The target was the bacterial [ribosomal protein bS18]-alanine N-acetyltransferase, an enzyme that acetylates the amino terminus of a ribosomal protein. The site spanned a helix, several strands and their neighbouring loops, mixing aromatic and charged side chains.

Target sequence: MNIRASEETDLARILQIENSVFQNSAWTRAMISDELTLNVDRKTWVIDSNKELVGYCMLRYGPNEVHLVNMAVDPSLQKMGIGKKLLIHFLDNIPKYSSAYLEVKRGNFPAIKLYLNAGFKDISIREGYYPDGEDAIVMCLNK

The starting design was a helical minibinder of 88 residues: MDREAFRREVRSYRRVAREDPGYDERVERYFDALEAAEGAEPEEVVRRHDASIRRLREAGVPDAMLSYLARWFPFLLLFVGDYDWDLI

Predicted starting complex, target first:
């Protein structure tokens, strides 16, 4: 498996995974396309398996912080440690002394376990954060 | 608050959101409310966002739009200064 920076030609495959994972809550083509635009305040890491993109994580950068705004893995390849590989790569590639932030559905126990094992700590709850009314847990890791 | 960055980010996300068919006057008011919160205390920015999201959801704004607004907003908080997450 190979982790690399995204390219604009990844749009169609990323959107396919996005729709499979998030369904009605998936970002639109325009939203994904904007996130893939080259800019100093954002980065998308992708992971390839057998020359096919199978996962991604999307980051936005503040002054001394980074926010994981989106992450997904092809549903047919879940439980193969792809999410963990993307997460480790992202954390290894942010500046020293940065804080990393994310939100996760309160009921998404596999993702919460992944983030806790990586060193994230829950710091807050955002009530009714998601479209279906489910709460988000806000998590932070200080590097 | 980094007011210039705050203003820039709100305008940038509004521009992207306007391309979505789910964008209407209700979503426009959400962005107007956030833009007007420039210079406000972080807690007020969060309160305004959360109240607006609740209203949009109750009004039946499409899930893709709600998801976009919810996931971009925490990035905006990176520019409002020392944010006390324990207060939300």
């Amino acid at each position: 498996m190979n982790i690399r920076a995204s390219e604009e030609t990844d749009l169609a495959r990323i959107l396919q995974i996005e729709n499979s994972v998030f369904q009605n809550s998936a970002w639109t083509r325009a939203m994904i396309s904007d996130e893939l635009t080259l800019n100093v305040d954002r980065k998308t890491w992708v992971i390839d398996s057998n020359k096919e993109l199978v996962g991604y994580c999307m980051l936005r950068y503040g002054p001394n912080e980074v926010h994981l705004v989106n992450m997904a893995v092809d549903p047919s390849l879940q439980k193969m440690g792809i999410g963990k590989k993307l997460l480790i790569h992202f954390l290894d590639n942010i500046p020293k002394y940065s804080s990393a932030y994310l939100e996760v559905k309160r009921g998404n126990f596999p993702a919460i376990k992944l983030y806790l094992n990586a060193g994230f700590k829950d710091i807050s709850i955002r009530e009714g954060y998601y479209p279906d009314g489910e709460d988000a847990i806000v998590m932070c890791l200080n590097k | 608050m980094d007011r210039e960055a705050f203003r820039r980010e709100v305008r940038s996300y509004r521009r992207v959101a306007r391309e979505d068919p789910g964008y209407d006057e209700r979503v426009e008011r959400y962005f107007d409310a956030l833009e007007a919160a420039e210079g406000a205390e972080p807690e007020e920015v969060v309160r305004r966002h959360d109240a607006s999201i609740r209203r949009l959801r109750e009004a039946g704004v499409p899930d893709a739009m709600l998801s976009y607004l919810a996931r971009w907003f925490p990035f905006l908080l990176l520019f409002v200064g020392d944010y006390d997450w324990d207060l939300i």

The binder's fourth helix ran past target W27, R60, E103 and Y129, supported by its first and third helices and its tail. All structures and binding effects here came from computer models, not from measurements. Each candidate was made from the best design so far, called the parent, and compared with it.

## Candidate 1: Y13G, F73Q

Binder Y13, in the first helix, lay against target R60 and hydrogen-bonded to it, while F73, in the fourth, only grazed target R126. With Y13G and F73Q, predicted binding was weaker. No reliable bound structure emerged, so the lost packing at position 13 was only a possible cause.

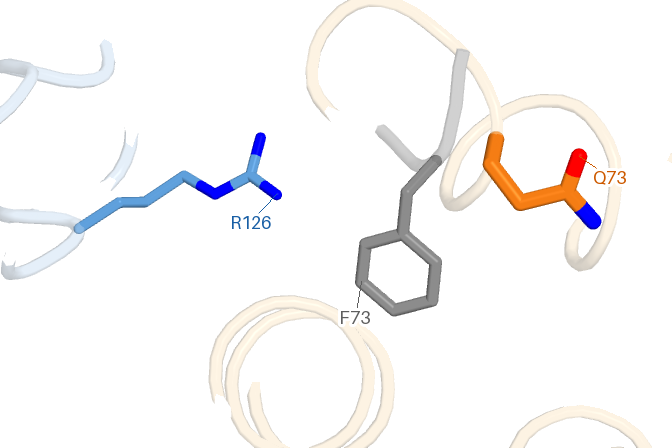
F73Q is shown near target R126, with the old side chain gray, the new one orange and target residues blue. Here and below, any dashes link polar atoms that lie close in one sampled model; the text counts only contacts that most of the models share.

## Candidate 2: Y68L, P74V, L78I

Along the binder's fourth helix, Y68 rested on target W27 and M31, P74 on target H67, E103 and Y129, and L78 on target G62 and E65. Substituting all three gave a poorer predicted binder, which could not be placed with confidence. Valine and isoleucine branch close to the backbone and may have suited this helix badly.

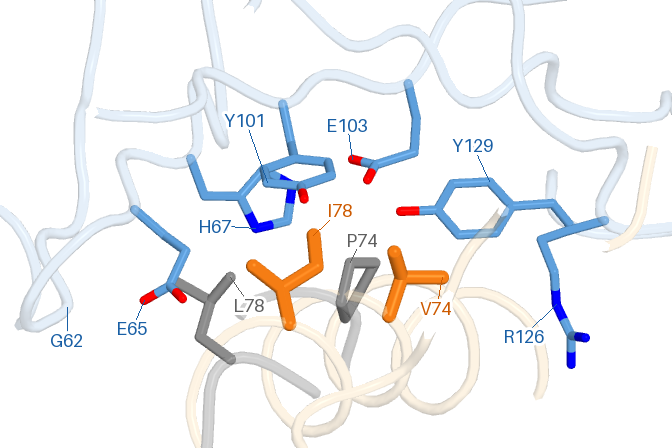
L78I and P74V are shown with target G62, E65, H67, E103 and Y129.

## Candidate 3: I53Y, W72F

Neither I53, in the binder's third helix, nor W72, in its fourth, had a consistent target contact. Together, I53Y and W72F were expected to enhance affinity, and both were carried forward. Y53 now leaned on target Y129 and hydrogen-bonded to its backbone, while F72 found no lasting partner. Tyrosine's reach and hydroxyl offered a likely explanation, though neither substitution was tried alone.

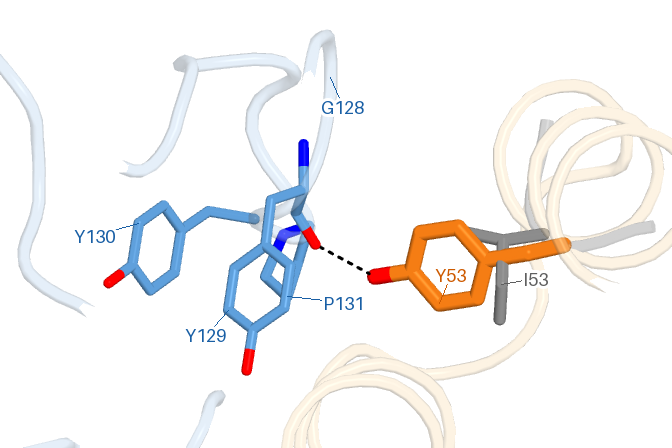
I53Y is shown beside target G128, Y129, Y130 and P131.

## Candidate 4: D20S, R71K, F75W

Binder D20, in a loop, touched target M31. In the fourth helix, R71 formed a salt bridge with target E18, hydrogen-bonded to target N70 and lay against target W27, while F75 met target R60 and Y61. Predicted affinity was far higher with the three substitutions, and this candidate became the parent.

S20 hydrogen-bonded to target T28. K71 fitted against target W27 and V69, made a backbone hydrogen bond to target R60 and paired with target E103. W75 kept the old ring's partners and added target D41. The shorter cation and broader ring may have fitted well enough to outweigh lost salt bridges to target R60 and R126, but the credit could not be divided.

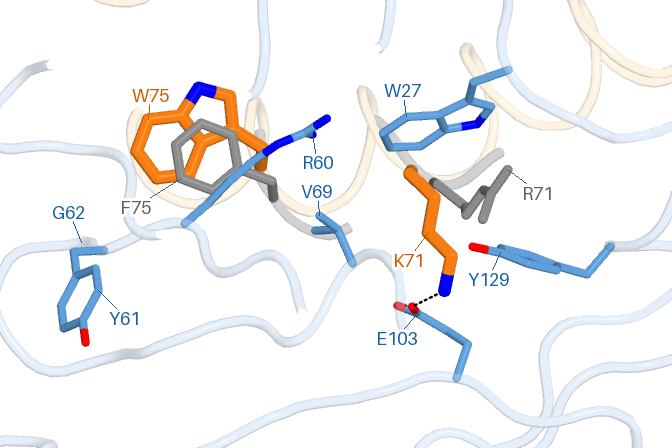
R71K and F75W are shown among target W27, R60, Y61, V69 and E103.

## Candidate 5: F72W, L78F, I88D

In the binder's fourth helix, F72 brushed target R60 and L78 touched target E65. Terminal I88 rested on target R126, its backbone bonded to target S124. The substitutions made a much poorer predicted binder. W72 had no stable contact, F78 added target H67, and D88 merely skimmed target I125. A loosened tail probably contributed.

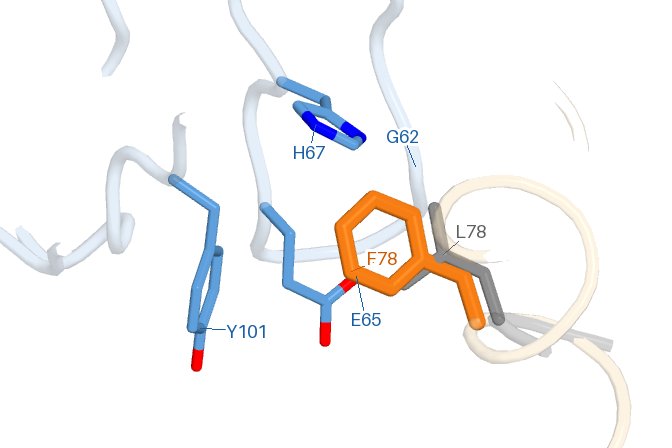
L78F is shown with target G62, E65, H67 and Y101.

## Candidate 6: D63F, Y68L, D86F

Early in the binder's fourth helix, D63 touched target N24, S25 and P131, and Y68 covered target W27 and M31. In the tail, D86 grazed target I123 and S124. These substitutions were expected to reduce affinity sharply, and they yielded no dependable complex. Both candidates containing Y68L had now lost their placement, hinting that the ring mattered without proving it.

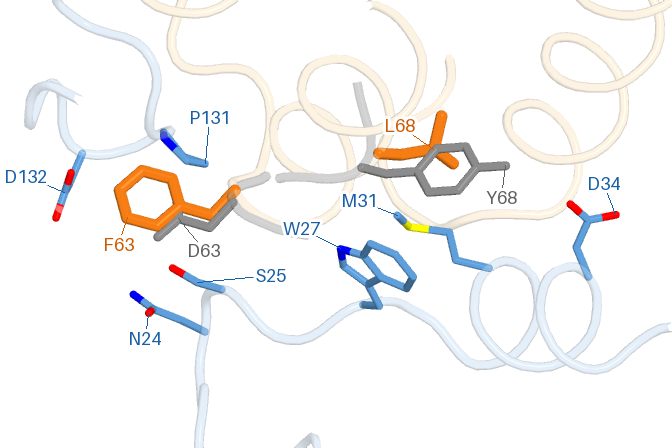
D63F and Y68L are shown with target N24, S25, W27, M31 and P131.

## Candidate 7: D63N, M65N

Asparagine replaced two residues of the binder's fourth helix: D63, against target N24, S25 and P131, and M65, against target M31. Predicted affinity was lower. N63 let go of target S25, and N65 held no regular contact. Losing the nonpolar methionine pairing was a plausible cost, as was removing the charge at 63.

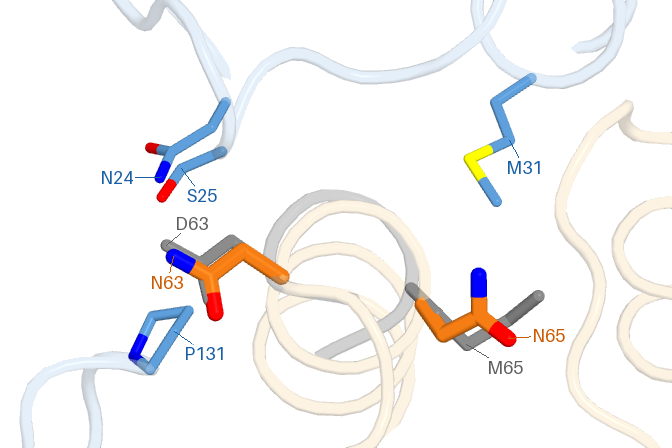
D63N and M65N are shown near target N24, S25, M31 and P131.

## Candidate 8: E19N, A64E

Binder E19, in the first helix, scarcely reached target A30, and A64, in the fourth, shared a backbone hydrogen bond with target N24. Predicted binding became much weaker with E19N and A64E. Both contacts survived and E64 added target T28, although binder P74 left target R126. These small shifts did not explain so large a loss.

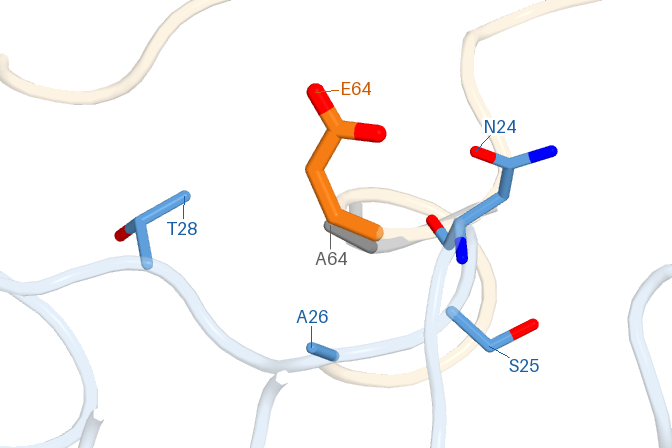
A64E is shown beside target N24, S25, A26 and T28.

## Candidate 9: L66V, A70W, W85L

In the binder's fourth helix, L66 touched target P131, and A70 sat against target Y129 with a backbone hydrogen bond. The tail's W85 contacted target Y101, I123 and S124. This candidate had far lower predicted affinity. V66 kept its partner, W70 spread over target E103, Y129 and Y130 without the hydrogen bond, and L85 retained only target Y101. Crowding at 70 or thinner packing at 85 could have been responsible.

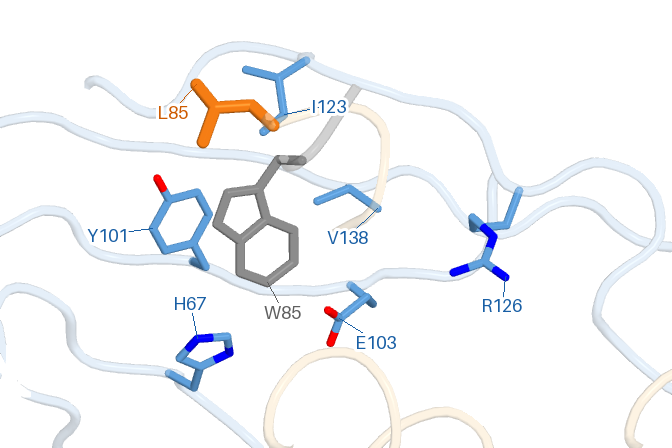
W85L is shown with target Y101, I123, R126 and V138.

## Candidate 10: P21A, D63E, D86N

Binder P21, in a loop, rested on target T28; D63 met target N24, S25 and P131; and D86 brushed target I123 and S124. Predicted binding was essentially unchanged by the substitutions, so the parent stayed. E63 gained a hydrogen bond to target S25, A21 eased away from target T28, and N86 remained peripheral. The effects were presumably small or offsetting.

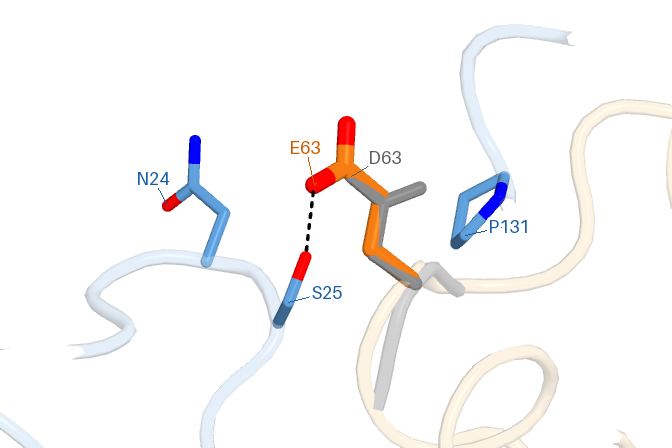
D63E is shown with target N24, S25 and P131.

## Candidate 11: K71Y, W75I, D86H

Binder K71 paired with target E103 and contacted target W27, R60 and V69. W75 lay on target D41, R60 and Y61, and D86 skimmed target I123 and S124. Replacing them produced a far poorer predicted binder. Y71 kept the packing but lost the salt bridge and backbone bond, I75 met target R60, H67 and V69, and H86 settled on target I123. The new packing apparently could not replace the charge and broad ring.

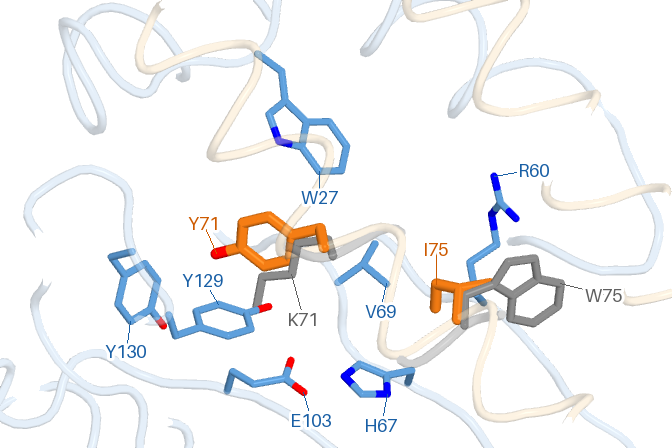
K71Y and W75I are shown among target W27, R60, H67, V69 and E103.

## Candidate 12: D86A

D86A trimmed a binder tail residue that only lightly touched target I123 and S124. It was expected to reduce affinity. A86 made the same faint contacts, leaving no local explanation, though binder P74 lost its hold on target R126.

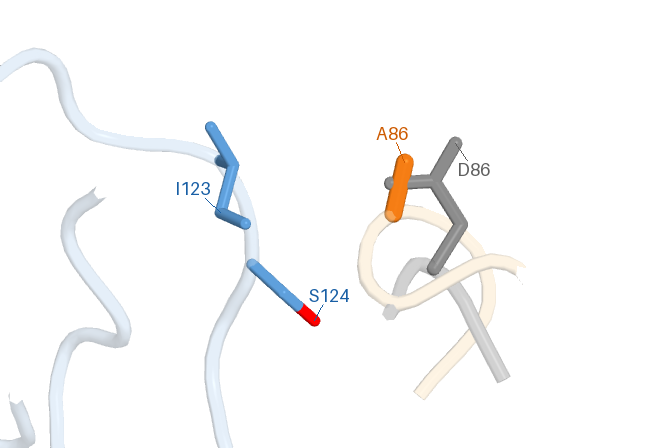
D86A is shown near target I123 and S124.

## Candidate 13: I88Q

The binder's I88 lay against target R126 and made a backbone hydrogen bond to target S124. With glutamine there, predicted binding was weaker. Q88 had no persistent contact. Like the earlier aspartate, a polar side chain seemed less able to hold the tail against the arginine's hydrocarbon stem.

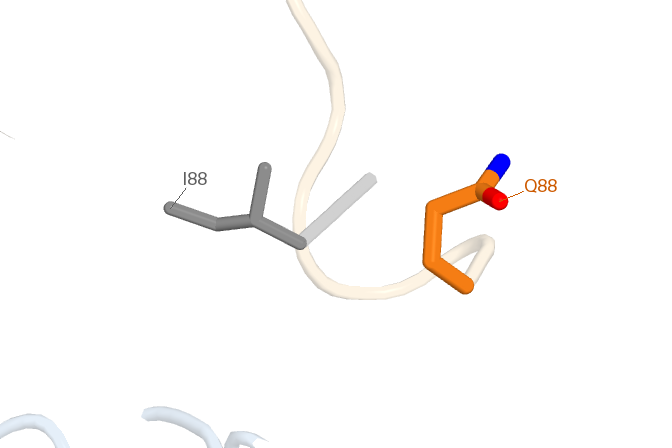
I88Q is shown with the old binder overlaid on the new pose and no target residue near enough to draw.

## Candidate 14: K71V

This substitution changed only binder K71, which touched target W27 and V69, bonded through its backbone to target R60 and paired with target E103. Predicted affinity came out lower. V71 preserved the packing but neither polar interaction, suggesting that the position needed lysine's reach and charge as well as nonpolar surface.

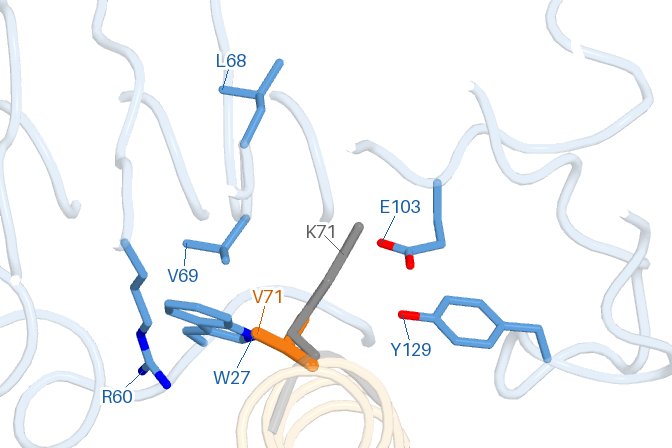
K71V is shown with target W27, R60, V69 and E103.

## Candidate 15: Y13W

In the parent's first helix, Y13 hydrogen-bonded to target R42 and R60 and lay against the latter. Y13W gave a better predicted binder and was carried forward. W13 kept the packing without those hydrogen bonds. Binder E9 regained its salt bridge to target R60 and binder P74 met target E103, while binder W75 left target D41. A broad ring against arginine, or the accompanying adjustments, apparently outweighed the hydroxyl.

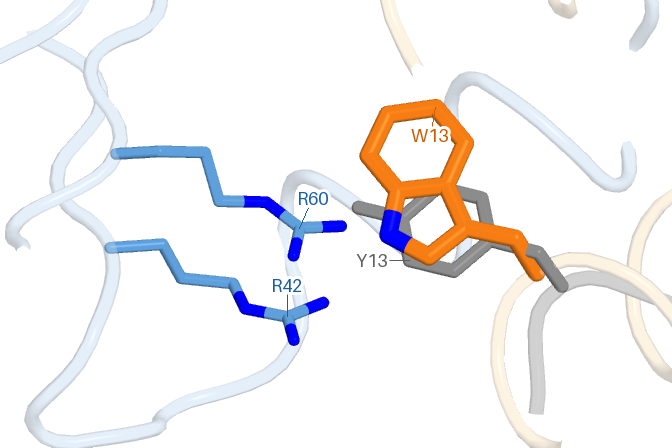
Y13W is shown beside target R42 and R60.

## Candidate 16: R54K, D63E

Binder R54, in the third helix, had no regular target partner, while D63 touched target N24, S25 and P131. These charge-preserving substitutions left predicted affinity about the same and were not kept. K54 stayed unengaged, and E63 added a hydrogen bond to target S25, seemingly of little value.

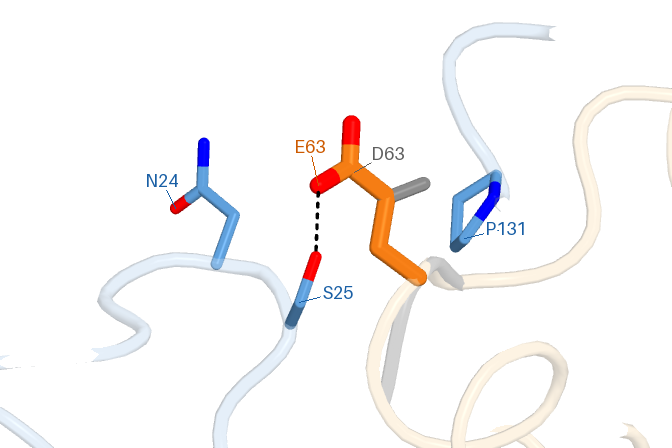
D63E is shown near target N24, S25 and P131.

## Candidate 17: Y53K, D63V, K71P

Binder Y53 bonded to the backbone of target Y129, D63 met target N24, S25 and P131, and K71 engaged target W27, V69 and E103. After substitution, predicted binding was far weaker. K53 and V63 kept their predecessors' contacts, but P71 lost the salt bridge to target E103. Proline also lacks a backbone amide hydrogen and may have strained the helix here.

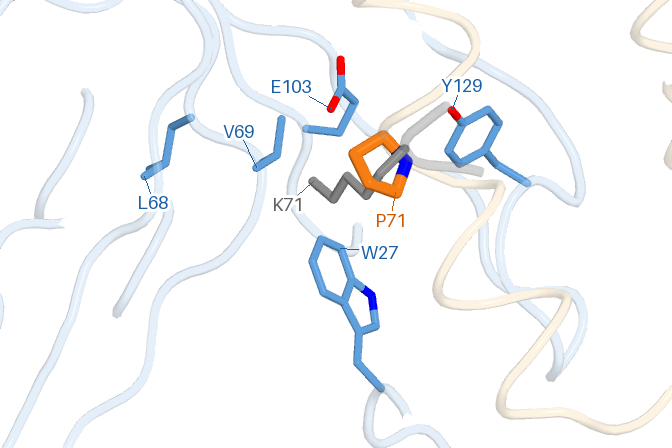
K71P is shown with target W27, V69, E103 and Y129.

## Candidate 18: D63E

Alone, D63E lengthened the binder side chain facing target N24, S25 and P131. Predicted affinity hardly moved, and the parent was retained. The hydrogen bond to target S25 appeared again, and binder K71 gained one to the backbone of target E103. Such bonds may do little more than replace bonds to water.

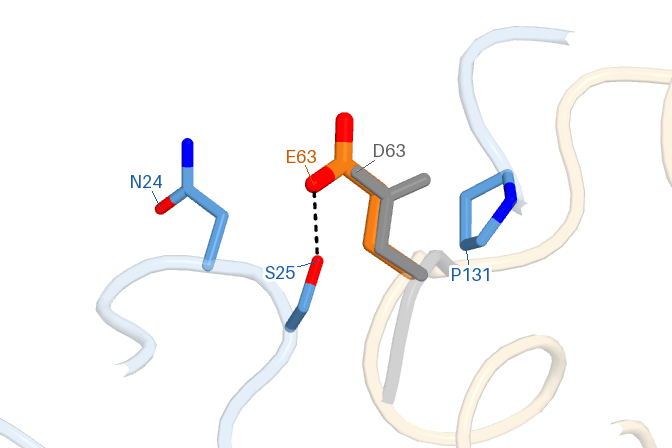
D63E is shown beside target N24, S25 and P131.

## Candidate 19: Y83S, D86L

In the binder's tail, Y83 made no sustained contact and D86 just reached target I123. With Y83S and D86L, the candidate was a comparable predicted binder and was not adopted. S83 remained free, and L86 settled on target Y101, while binder W85 lost target Y101, I123 and S124. Leucine may have compensated for the displaced tryptophan.

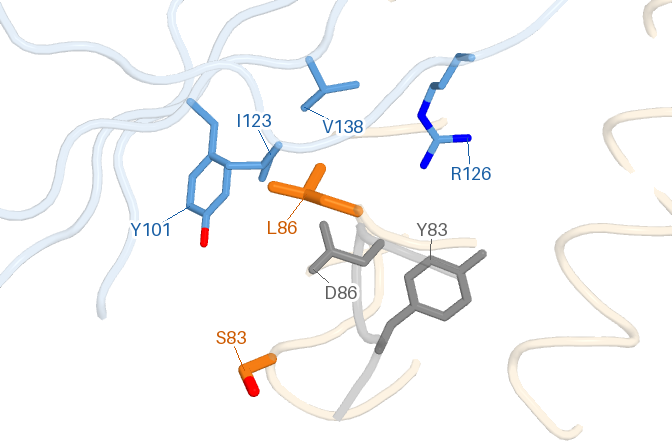
D86L and Y83S are shown with target Y101, I123, R126 and V138, the old binder overlaid on the new pose.

## The resulting design

Candidate 15 was the best overall: MDREAFRREVRSWRRVARESPGYDERVERYFDALEAAEGAEPEEVVRRHDASYRRLREAGVPDAMLSYLAKFFPWLLLFVGDYDWDLI

It carried Y13W, D20S, I53Y, R71K, W72F and F75W. Its interface was modelled with confidence, and its predicted binding was far stronger than the starting design's.

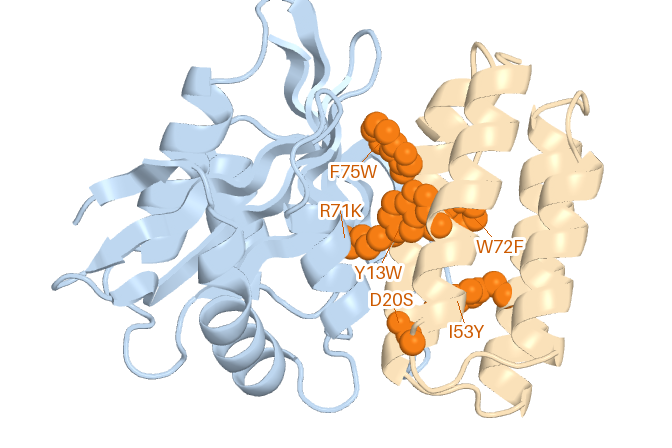
The whole complex is shown with the target pale blue, the binder pale orange and the substituted side chains as orange spheres.

The predictions favored an interface built around the binder's fourth helix, with lysine at 71 lying against target W27 and V69 and pairing with target E103. They also favored large aromatic rings around target R60: tryptophan at binder 13, supported by a single substitution, and at 75, supported only in combination. Tyrosine at 53 and serine at 20, bonding to target Y129 and T28 respectively, likewise arrived with other changes.

Isoleucine was worth keeping at binder 88. Combined substitutions gave more tentative support to binder Y68 and M65 against target M31, small residues at 64 and 70, and nonpolar tail packing near target Y101. Position 63 accepted either acidic residue. The predictions argued against uncharged residues at binder 71, polar ones at 88 and alanine at 86, and against assuming that an extra hydrogen bond would improve a design.